Side-chain changes in a minibinder against a PqqD family chaperone

The target was a PqqD family peptide modification chaperone from the TACK group, possibly a single domain of it.

Target sequence: MRLFRRKKQEPTISREQLYAARPVRNPYLKWERKEGGEVVISVPRDRSRKANVLAKLSNLPEYRQVQLDKIGGEVWMYCDGTRTFKDVMEILQERHRLSGRESEISLSLYMRKLMEKKFLALMVLGEKKESL

Starting binder sequence: MKKLKLKVIEEKKEGNKITAEFELDRDITLVELFKILDNYGLLTFDGDEDEEYFEKFFKNPSESLALIGIDDDGNLITIRVENKRLKIEIIKKN

The predicted pose of the binder on its target:
């Protein structure tokens, strides 16, 4: 139960909301999946487009790279807005022989870290009423 | 489509929750919703390169839609749009 309940004092959402939410990658990030299944995300170095041009002229890297390992990259690929958290959790249980508790805890912690890094967000679709 | 105009309907604070509600002069796009999240703490991107990726899932932003993210201070931010109403809810980290 570590997703949004980290230490204490952290904001939380209900388990029902979490399970139904759809993780979705930040559309402004460029990323590439490698042959081994790892994912490399190119994150701009907190600069405007003008500053990025200047960095190129001075040989400074325009972007920094963040690499997700094979399992993290697998999760990243599932976070395309078409699957709920529960869907992804169940996929991990099957593919990696995790218990329901292991998959929930691992996925929750991982997604929280990605959300803190602004790599993804949770999307909630309102079907009938206040499904937020 | 010109600059989106927002009219404040309500702002309130209830404990660690801050809520702001706005009336929009037109339908907001999904890109604009992500930009609002970006302004609350995402790394700034000016690129248009991946906007089409996200828009192919949401061609009609007038439907009820919410995005949930975490800002730089660890606060939980929910941005909801429905029928030209934009509601932003921030649940503060203690």
């Amino acid at each position: 139960m570590r997703l949004f309940r980290r230490k204490k004092q952290e904001p939380t959402i209900s388990r029902e909301q979490l399970y139904a939410a759809r993780p979705v990658r930040n559309p402004y990030l460029k990323w590439e999946r490698k042959e081994g299944g790892e994912v490399v995300i190119s994150v701009p170095r907190d600069r405007s487009r003008k500053a990025n041009v200047l960095a190129k002229l001075s040989n400074l890297p325009e972007y920094r790279q963040v690499q997700l390992d094979k399992i993290g990259g697998e999760v990243w690929m599932y976070c395309d807005g078409t699957r709920t958290f529960k869907d992804v959790m169940e996929i991990l249980q099957e593919r990696h022989r995790l218990s329901g508790r292991e998959s929930e805890i691992s996925l929750s912690l991982y997604m929280r870290k990605l959300m803190e890094k602004k790599f993804l967000a949770l999307m909630v679709l309102g079907e009938k009423k206040e499904s937020l | 489509m010109k600059k989106l105009k927002l009219k404040v309907i309500e702002e309130k604070k209830e404990g660690n929750k801050i809520t702001a509600e706005f009336e929009l002069d037109r339908d907001i796009t999904l890109v604009e919703l992500f930009k609002i999240l970006d302004n609350y703490g995402l790394l700034t991107f000016d690129g248009d390169e991946d906007e089409e990726y996200f828009e192919k899932f949401f061609k009609n932003p007038s439907e009820s839609l919410a995005l949930i993210g975490i800002d730089d201070d660890g606060n939980l931010i929910t941005i909801r749009v429905e029928n030209k109403r934009l509601k932003i809810e921030i649940i503060k980290k203690n």

All structures and effects on binding described here were computed, and none was tested by experiment.

Variant 1. With glutamate in place of Asp50 and isoleucine in place of Asp72, both in loops, the binder ranked worse than the starting design, which remained the parent sequence. Asp50 had made no steady contact, but Asp72 had formed a salt bridge with target Lys118. Removing that charge was a plausible cause, although the new complex was too uncertain to inspect.

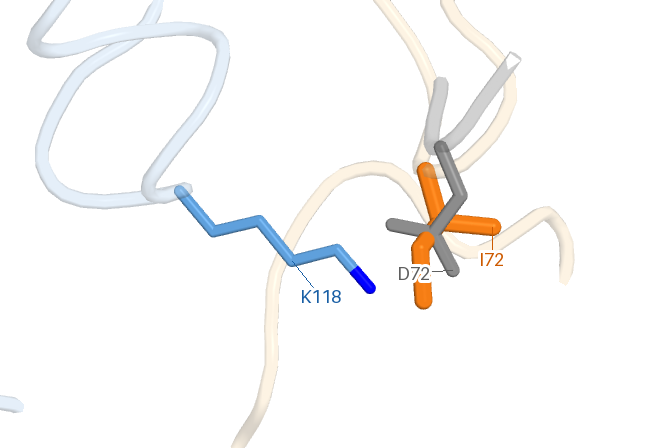
Isoleucine (orange) in place of binder Asp72 (gray), with target Lys118 (blue). Only one of the repeated predictions is pictured each time, with dashes for its possible hydrogen bonds; a bond that most other predictions lack is treated as absent in the text.

Variant 2. Tryptophan in place of Phe34 and glutamine in place of Gly41, both in the binder's first helix, came out ahead in the prediction and were carried forward. Phe34 had rested on target Pro27. The larger indole covered target Val24 through Tyr28 and Ala121, and the tryptophan hydrogen-bonded to Asn26. Gln41 packed against target Lys118, which glycine had only grazed. Both changes added contact, so either could have contributed.

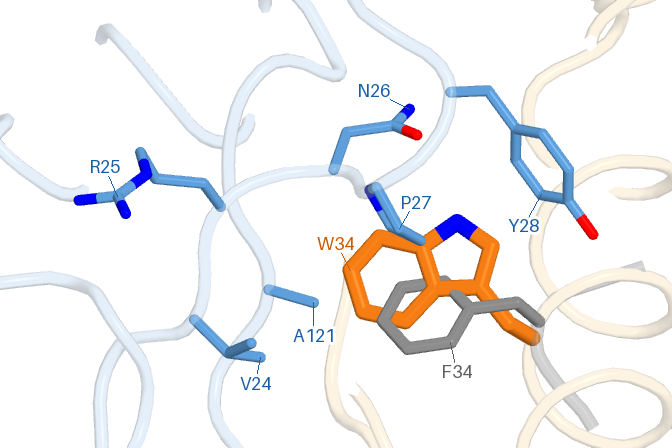
Tryptophan in place of binder Phe34, with target Val24 through Tyr28 and Ala121.

Variant 3. Phenylalanine in place of Ile68 in the binder's third strand, with histidine in place of Glu89 in its fifth, was strongly disfavored by the calculation. Ile68 had packed against target Ile13 and Val124 while its backbone paired with Leu122, whereas Glu89 had no steady partner. No reliable arrangement emerged, perhaps because an aromatic ring fitted poorly beside the paired strands.

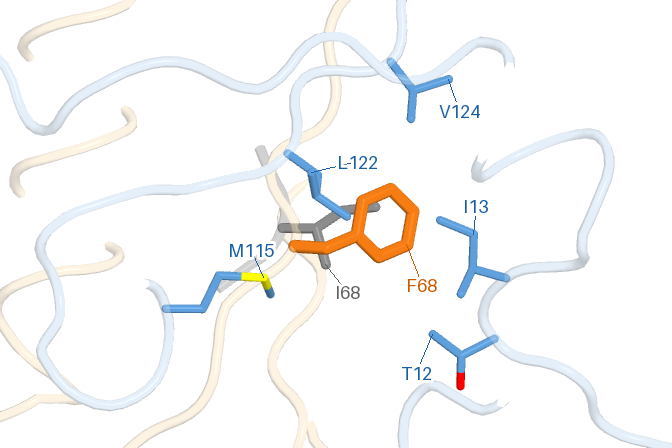
Phenylalanine in place of binder Ile68, with target Ile13, Met115, Leu122 and Val124.

Variant 4. A binder with serine in place of Gln41 and isoleucine in place of Thr78 ranked about level with the parent sequence, which was retained. The short serine lost contact with target Lys118, and position 78, in the fourth strand, engaged the target with neither side chain. Contacts elsewhere shifted both ways, but the tie suggested that the glutamine's packing was dispensable.

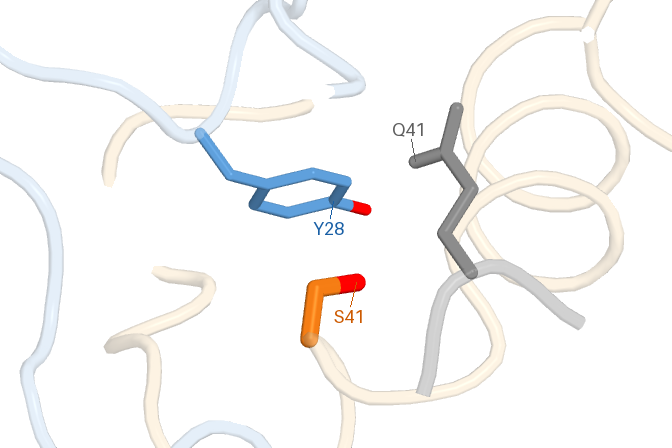
Serine in place of binder Gln41, with target Tyr28 and the old binder overlaid on the new pose.

Variant 5. Valine in place of Leu43 and glutamate in place of Ile68 left the binder far behind in the prediction. Leu43, in a loop, had leaned on target Lys118, and Ile68 on target Ile13 and Val124. The variant could not be placed with confidence. Burying a carboxylate among hydrophobic side chains was probably costly, though the valine's share was unknown.

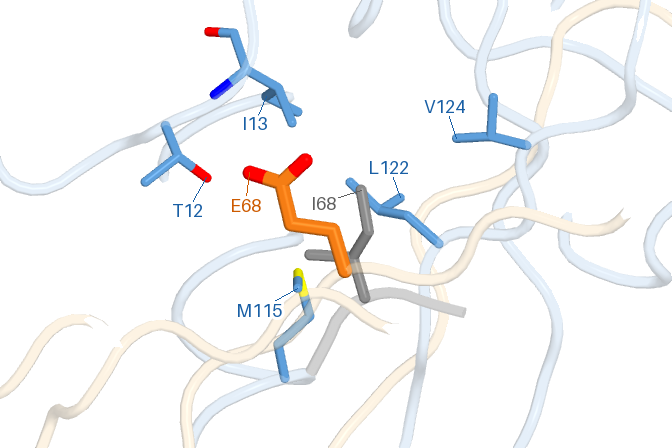
Glutamate in place of binder Ile68, overlaid on the earlier pose, with target Ile13, Leu122 and Val124.

Variant 6. Leucine in place of Glu49 and arginine in place of Lys92, both in binder loops, were about neutral by the score and were not kept. Leu49 preserved the glutamate's contact with target Tyr28 and added Pro27, and binder Tyr53 reached target Arg25. Position 92 still had no steady partner. Extra contacts alone did not ensure a better prediction.

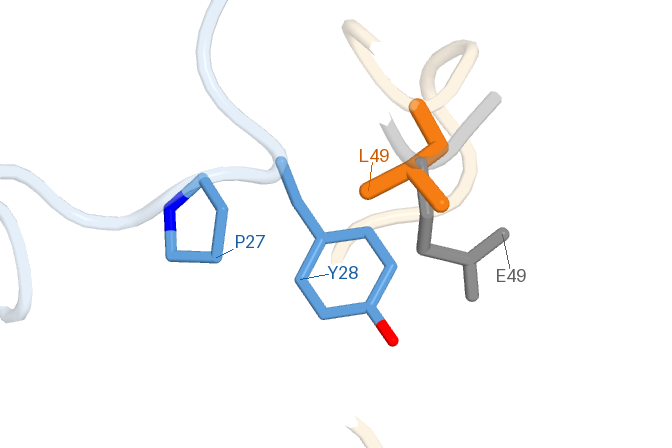
Leucine in place of binder Glu49, with target Pro27 and Tyr28 and the old binder overlaid on the new pose.

Variant 7. Tryptophan in place of Phe57 in the binder's second helix and alanine in place of Leu76 in its fourth strand were predicted to destabilize the complex greatly. Phe57 had nestled among target Val24, Asp80, Gly81 and Met123, and Leu76 against target Pro11. The new binding geometry was unresolved. Crowding at the first site or lost packing at the second could have been responsible.

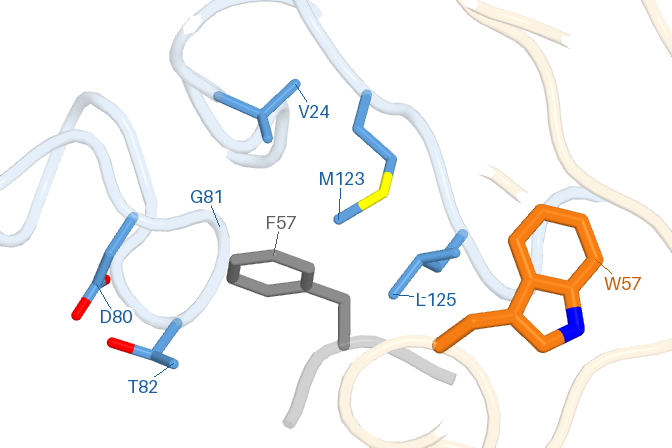
Tryptophan in place of binder Phe57, with target Val24, Asp80, Gly81 and Met123.

Variant 8. With valine in place of Trp34 and isoleucine in place of Gln41, the binder was inferior by the score. Valine gave up the tryptophan's broad coverage and hydrogen bond, merely brushing target Tyr28, while Ile41 scarcely reached target Lys118. Since variant 4 had tolerated losing the latter contact, the smaller side chain at position 34 was the likelier cause.

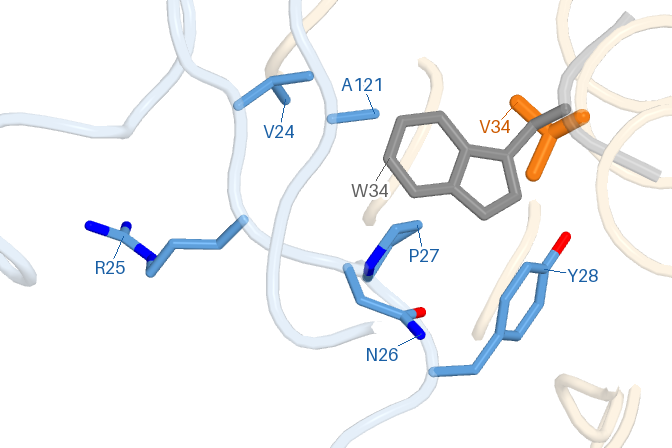
Valine in place of binder Trp34, with target Val24 through Tyr28 and Ala121.

Variant 9. Leucine in place of Asp38 in the binder's first helix and aspartate in place of Glu63 in a loop were favored by the calculation, giving a new parent sequence. Asp38 had lacked a steady partner, whereas leucine packed against target Asn26, Tyr28 and Lys118. The shorter Asp63 loosened its contact with target Lys128. The gain plausibly came from extending the nonpolar surface one helical turn from binder Trp34, although neither change was tried alone.

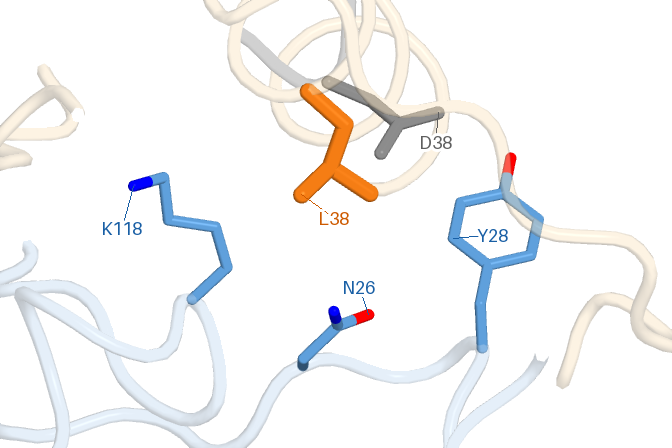
Leucine in place of binder Asp38, with target Asn26, Tyr28 and Lys118.

Variant 10. A binder carrying glutamate in place of Lys35, leucine in place of Gly47 and asparagine in place of Gly69 ranked far worse. Each new side chain found a partner: Glu35 added a hydrogen bond to target Tyr28, Leu47 packed against the same residue, and Asn69 met target Met115. However, binder Phe45 and Glu49 lost Tyr28, and binder Asp46 lost its salt bridge with target Arg47. Replacing the flexible Gly47 may have distorted that loop.

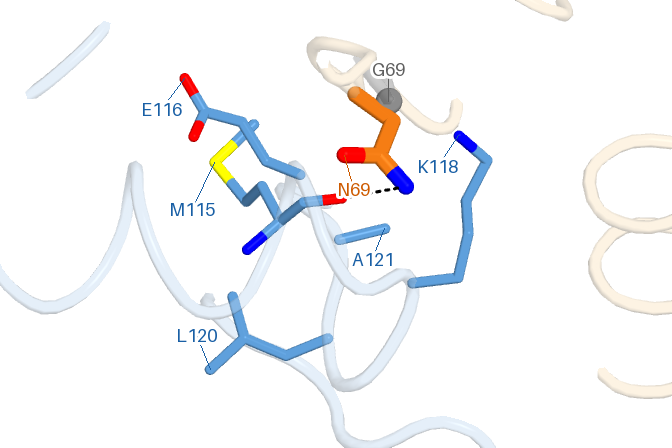
Asparagine in place of binder Gly69, with target Met115, Glu116 and Lys118.

Variant 11. Leucine in place of Val31 in the binder's first helix and aspartate in place of Leu65 in its third strand came out far behind in the prediction. Val31 had contacted target Tyr28, and Leu65 target Met123. No dependable model of the complex resulted. A charged aspartate seemed a poor partner for the nonpolar methionine, but the two changes were not separated.

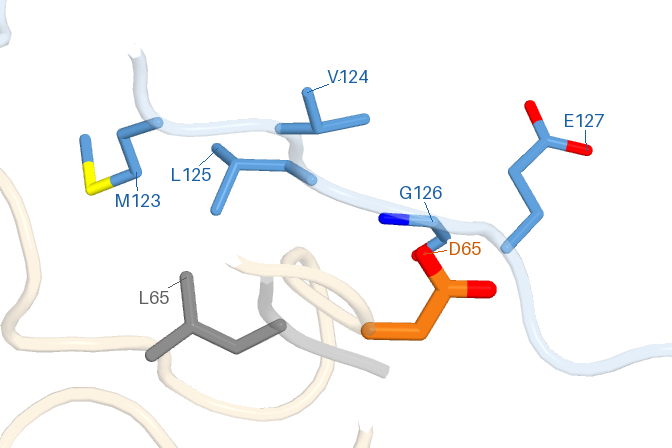
Aspartate in place of binder Leu65, overlaid on the earlier pose, with target Met123 through Glu127.

Variant 12. Tryptophan in place of Leu65 and tyrosine in place of Asp72 made the binder markedly inferior by the score. Its placement became uncertain, leaving only the old contacts as evidence. The indole may have been too bulky beside target Met123, and tyrosine lacked the charge for a salt bridge with target Lys118, echoing variant 1.

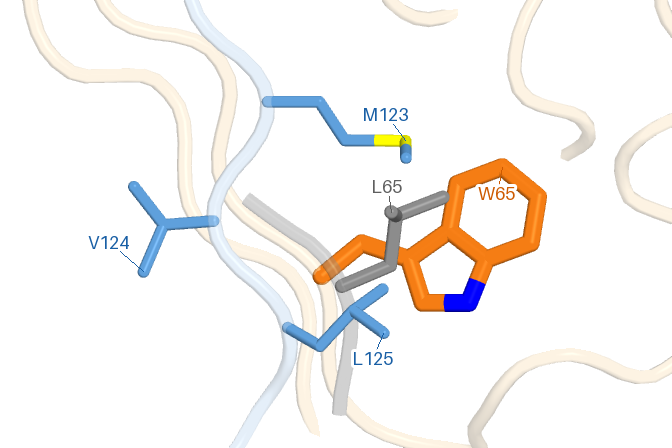
Tryptophan in place of binder Leu65, with target Met123, Val124 and Leu125.

Variant 13. Asparagine in place of Asp46, aspartate in place of Glu49 and isoleucine in place of Leu67 gave a binder disfavored by the calculation. Neutral Asn46 lost the salt bridge with target Arg47, and the shorter Asp49 only skimmed target Pro27 and Tyr28. In the third strand, Ile67 packed against target Ala121 instead of Met123. Each conservative change altered a contact, and any could have mattered.

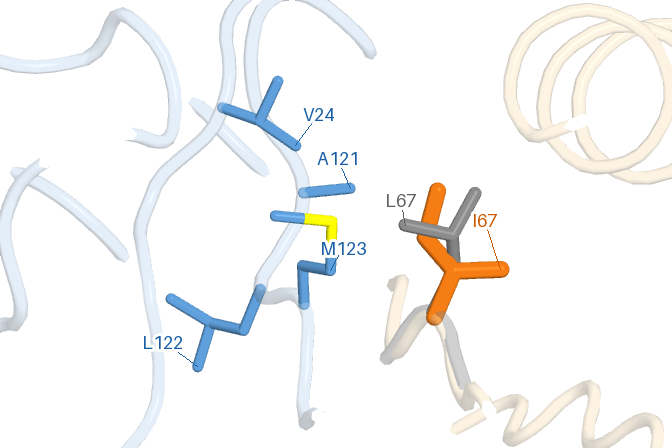
Isoleucine in place of binder Leu67, with target Val24, Ala121, Leu122 and Met123.

Variant 14. In the binder, isoleucine in place of Trp34, glutamate in place of Ser62 and leucine in place of Ala66 were predicted to destabilize the complex severely. Ser62 had lightly touched target Lys128, and the backbone of Ala66 had paired with target Val124. The new contacts could not be trusted. Losing the indole probably hurt, as in variant 8, and added bulk on the pairing strand may have compounded it.

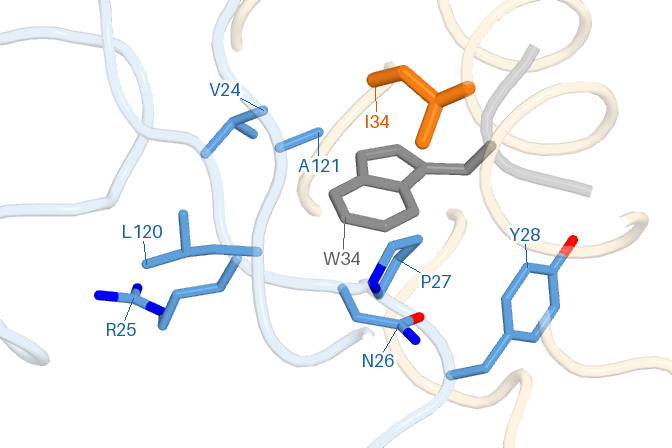
Isoleucine in place of binder Trp34, with target Val24 through Tyr28, Leu120 and Ala121.

Variant 15. With leucine in place of Val31, proline in place of Thr44 and isoleucine in place of Leu76, the binder ranked better and became the parent sequence. Where valine had packed against target Tyr28, Leu31 met target Pro27 and formed a backbone hydrogen bond with Tyr28. The proline made only glancing contact but may have stiffened its loop, while Ile76 lost touch with target Ile13. The credit could not be divided, but the tolerance of Leu31 here pointed to Asp65 as the trouble in variant 11.

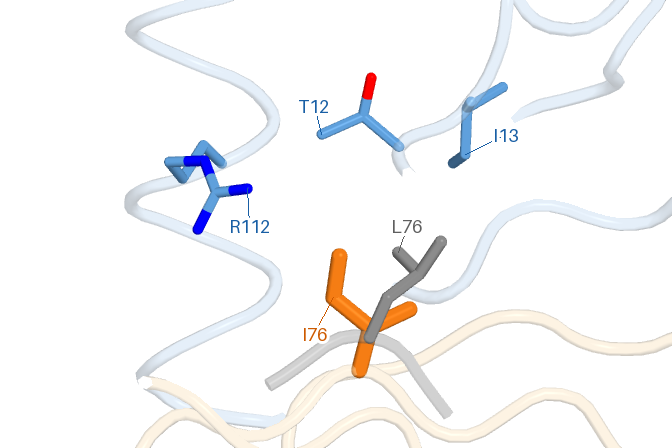
Isoleucine in place of binder Leu76, with target Thr12, Ile13 and Arg112.

Variant 16. Alanine in place of Leu43, tyrosine in place of Phe45 and glutamate in place of Gly47, all in one binder loop, were superior by the score and were kept. Leu43 had by then only grazed target Asn26, whereas Ala43 packed against target Lys118. Tyr45 preserved the aromatic contact with target Tyr28, which Glu47 lightly touched, and binder Asp46 gained packing against target Tyr63. The loop may have settled more favorably, and evidently did not require glycine at position 47.

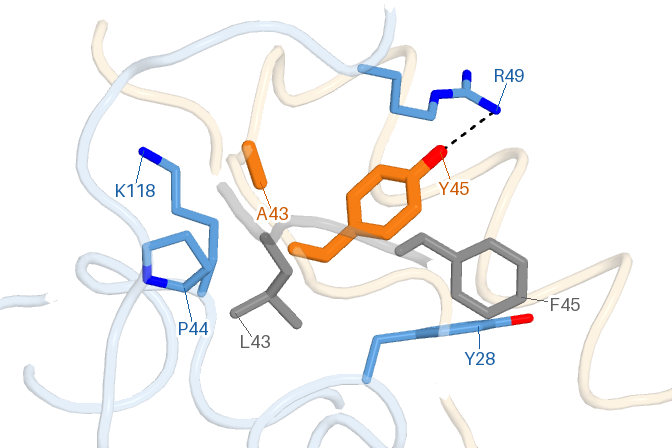
Tyrosine in place of binder Phe45 and alanine in place of Leu43, with target Tyr28, Pro44, Arg49 and Lys118 and the old binder overlaid on the new pose.

Variant 16 was the best design overall, ranking far better than the start, with a confidently predicted interface.

Final binder sequence: MKKLKLKVIEEKKEGNKITAEFELDRDITLLELWKILLNYQLAPYDEDEDEEYFEKFFKNPSDSLALIGIDDDGNIITIRVENKRLKIEIIKKN

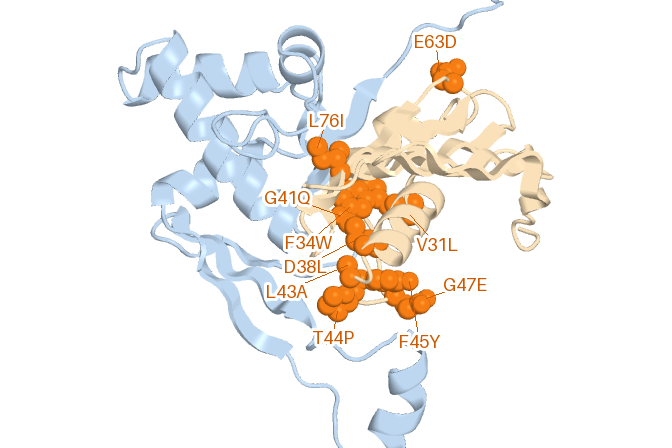
The whole final complex, with the target pale blue, the binder pale orange and side chains that differ from the start as orange spheres.

The predictions favored a binder that covered target Val24 through Tyr28 with a broad, largely nonpolar surface: tryptophan at position 34, leucines at 31 and 38, and aromatic rings at 45 and 54, with Phe57 against target Met123. They also favored keeping the backbone pairing of binder residues 64, 66 and 68 with target Gly126, Val124 and Leu122, supported by aliphatic side chains at binder positions 65, 67, 68 and 70. Around this core, binder Asp48, Asp72 and Glu82 formed salt bridges with target Lys30, Lys118 and Lys129, respectively.

Disfavored binders carried smaller aliphatic residues at 34, acidic or aromatic residues at 65 or 68, tryptophan at 57, or uncharged residues at 46 or 72. Because every variant combined changes, these preferences remained inferences, firmest where different substitutions at one position pointed the same way.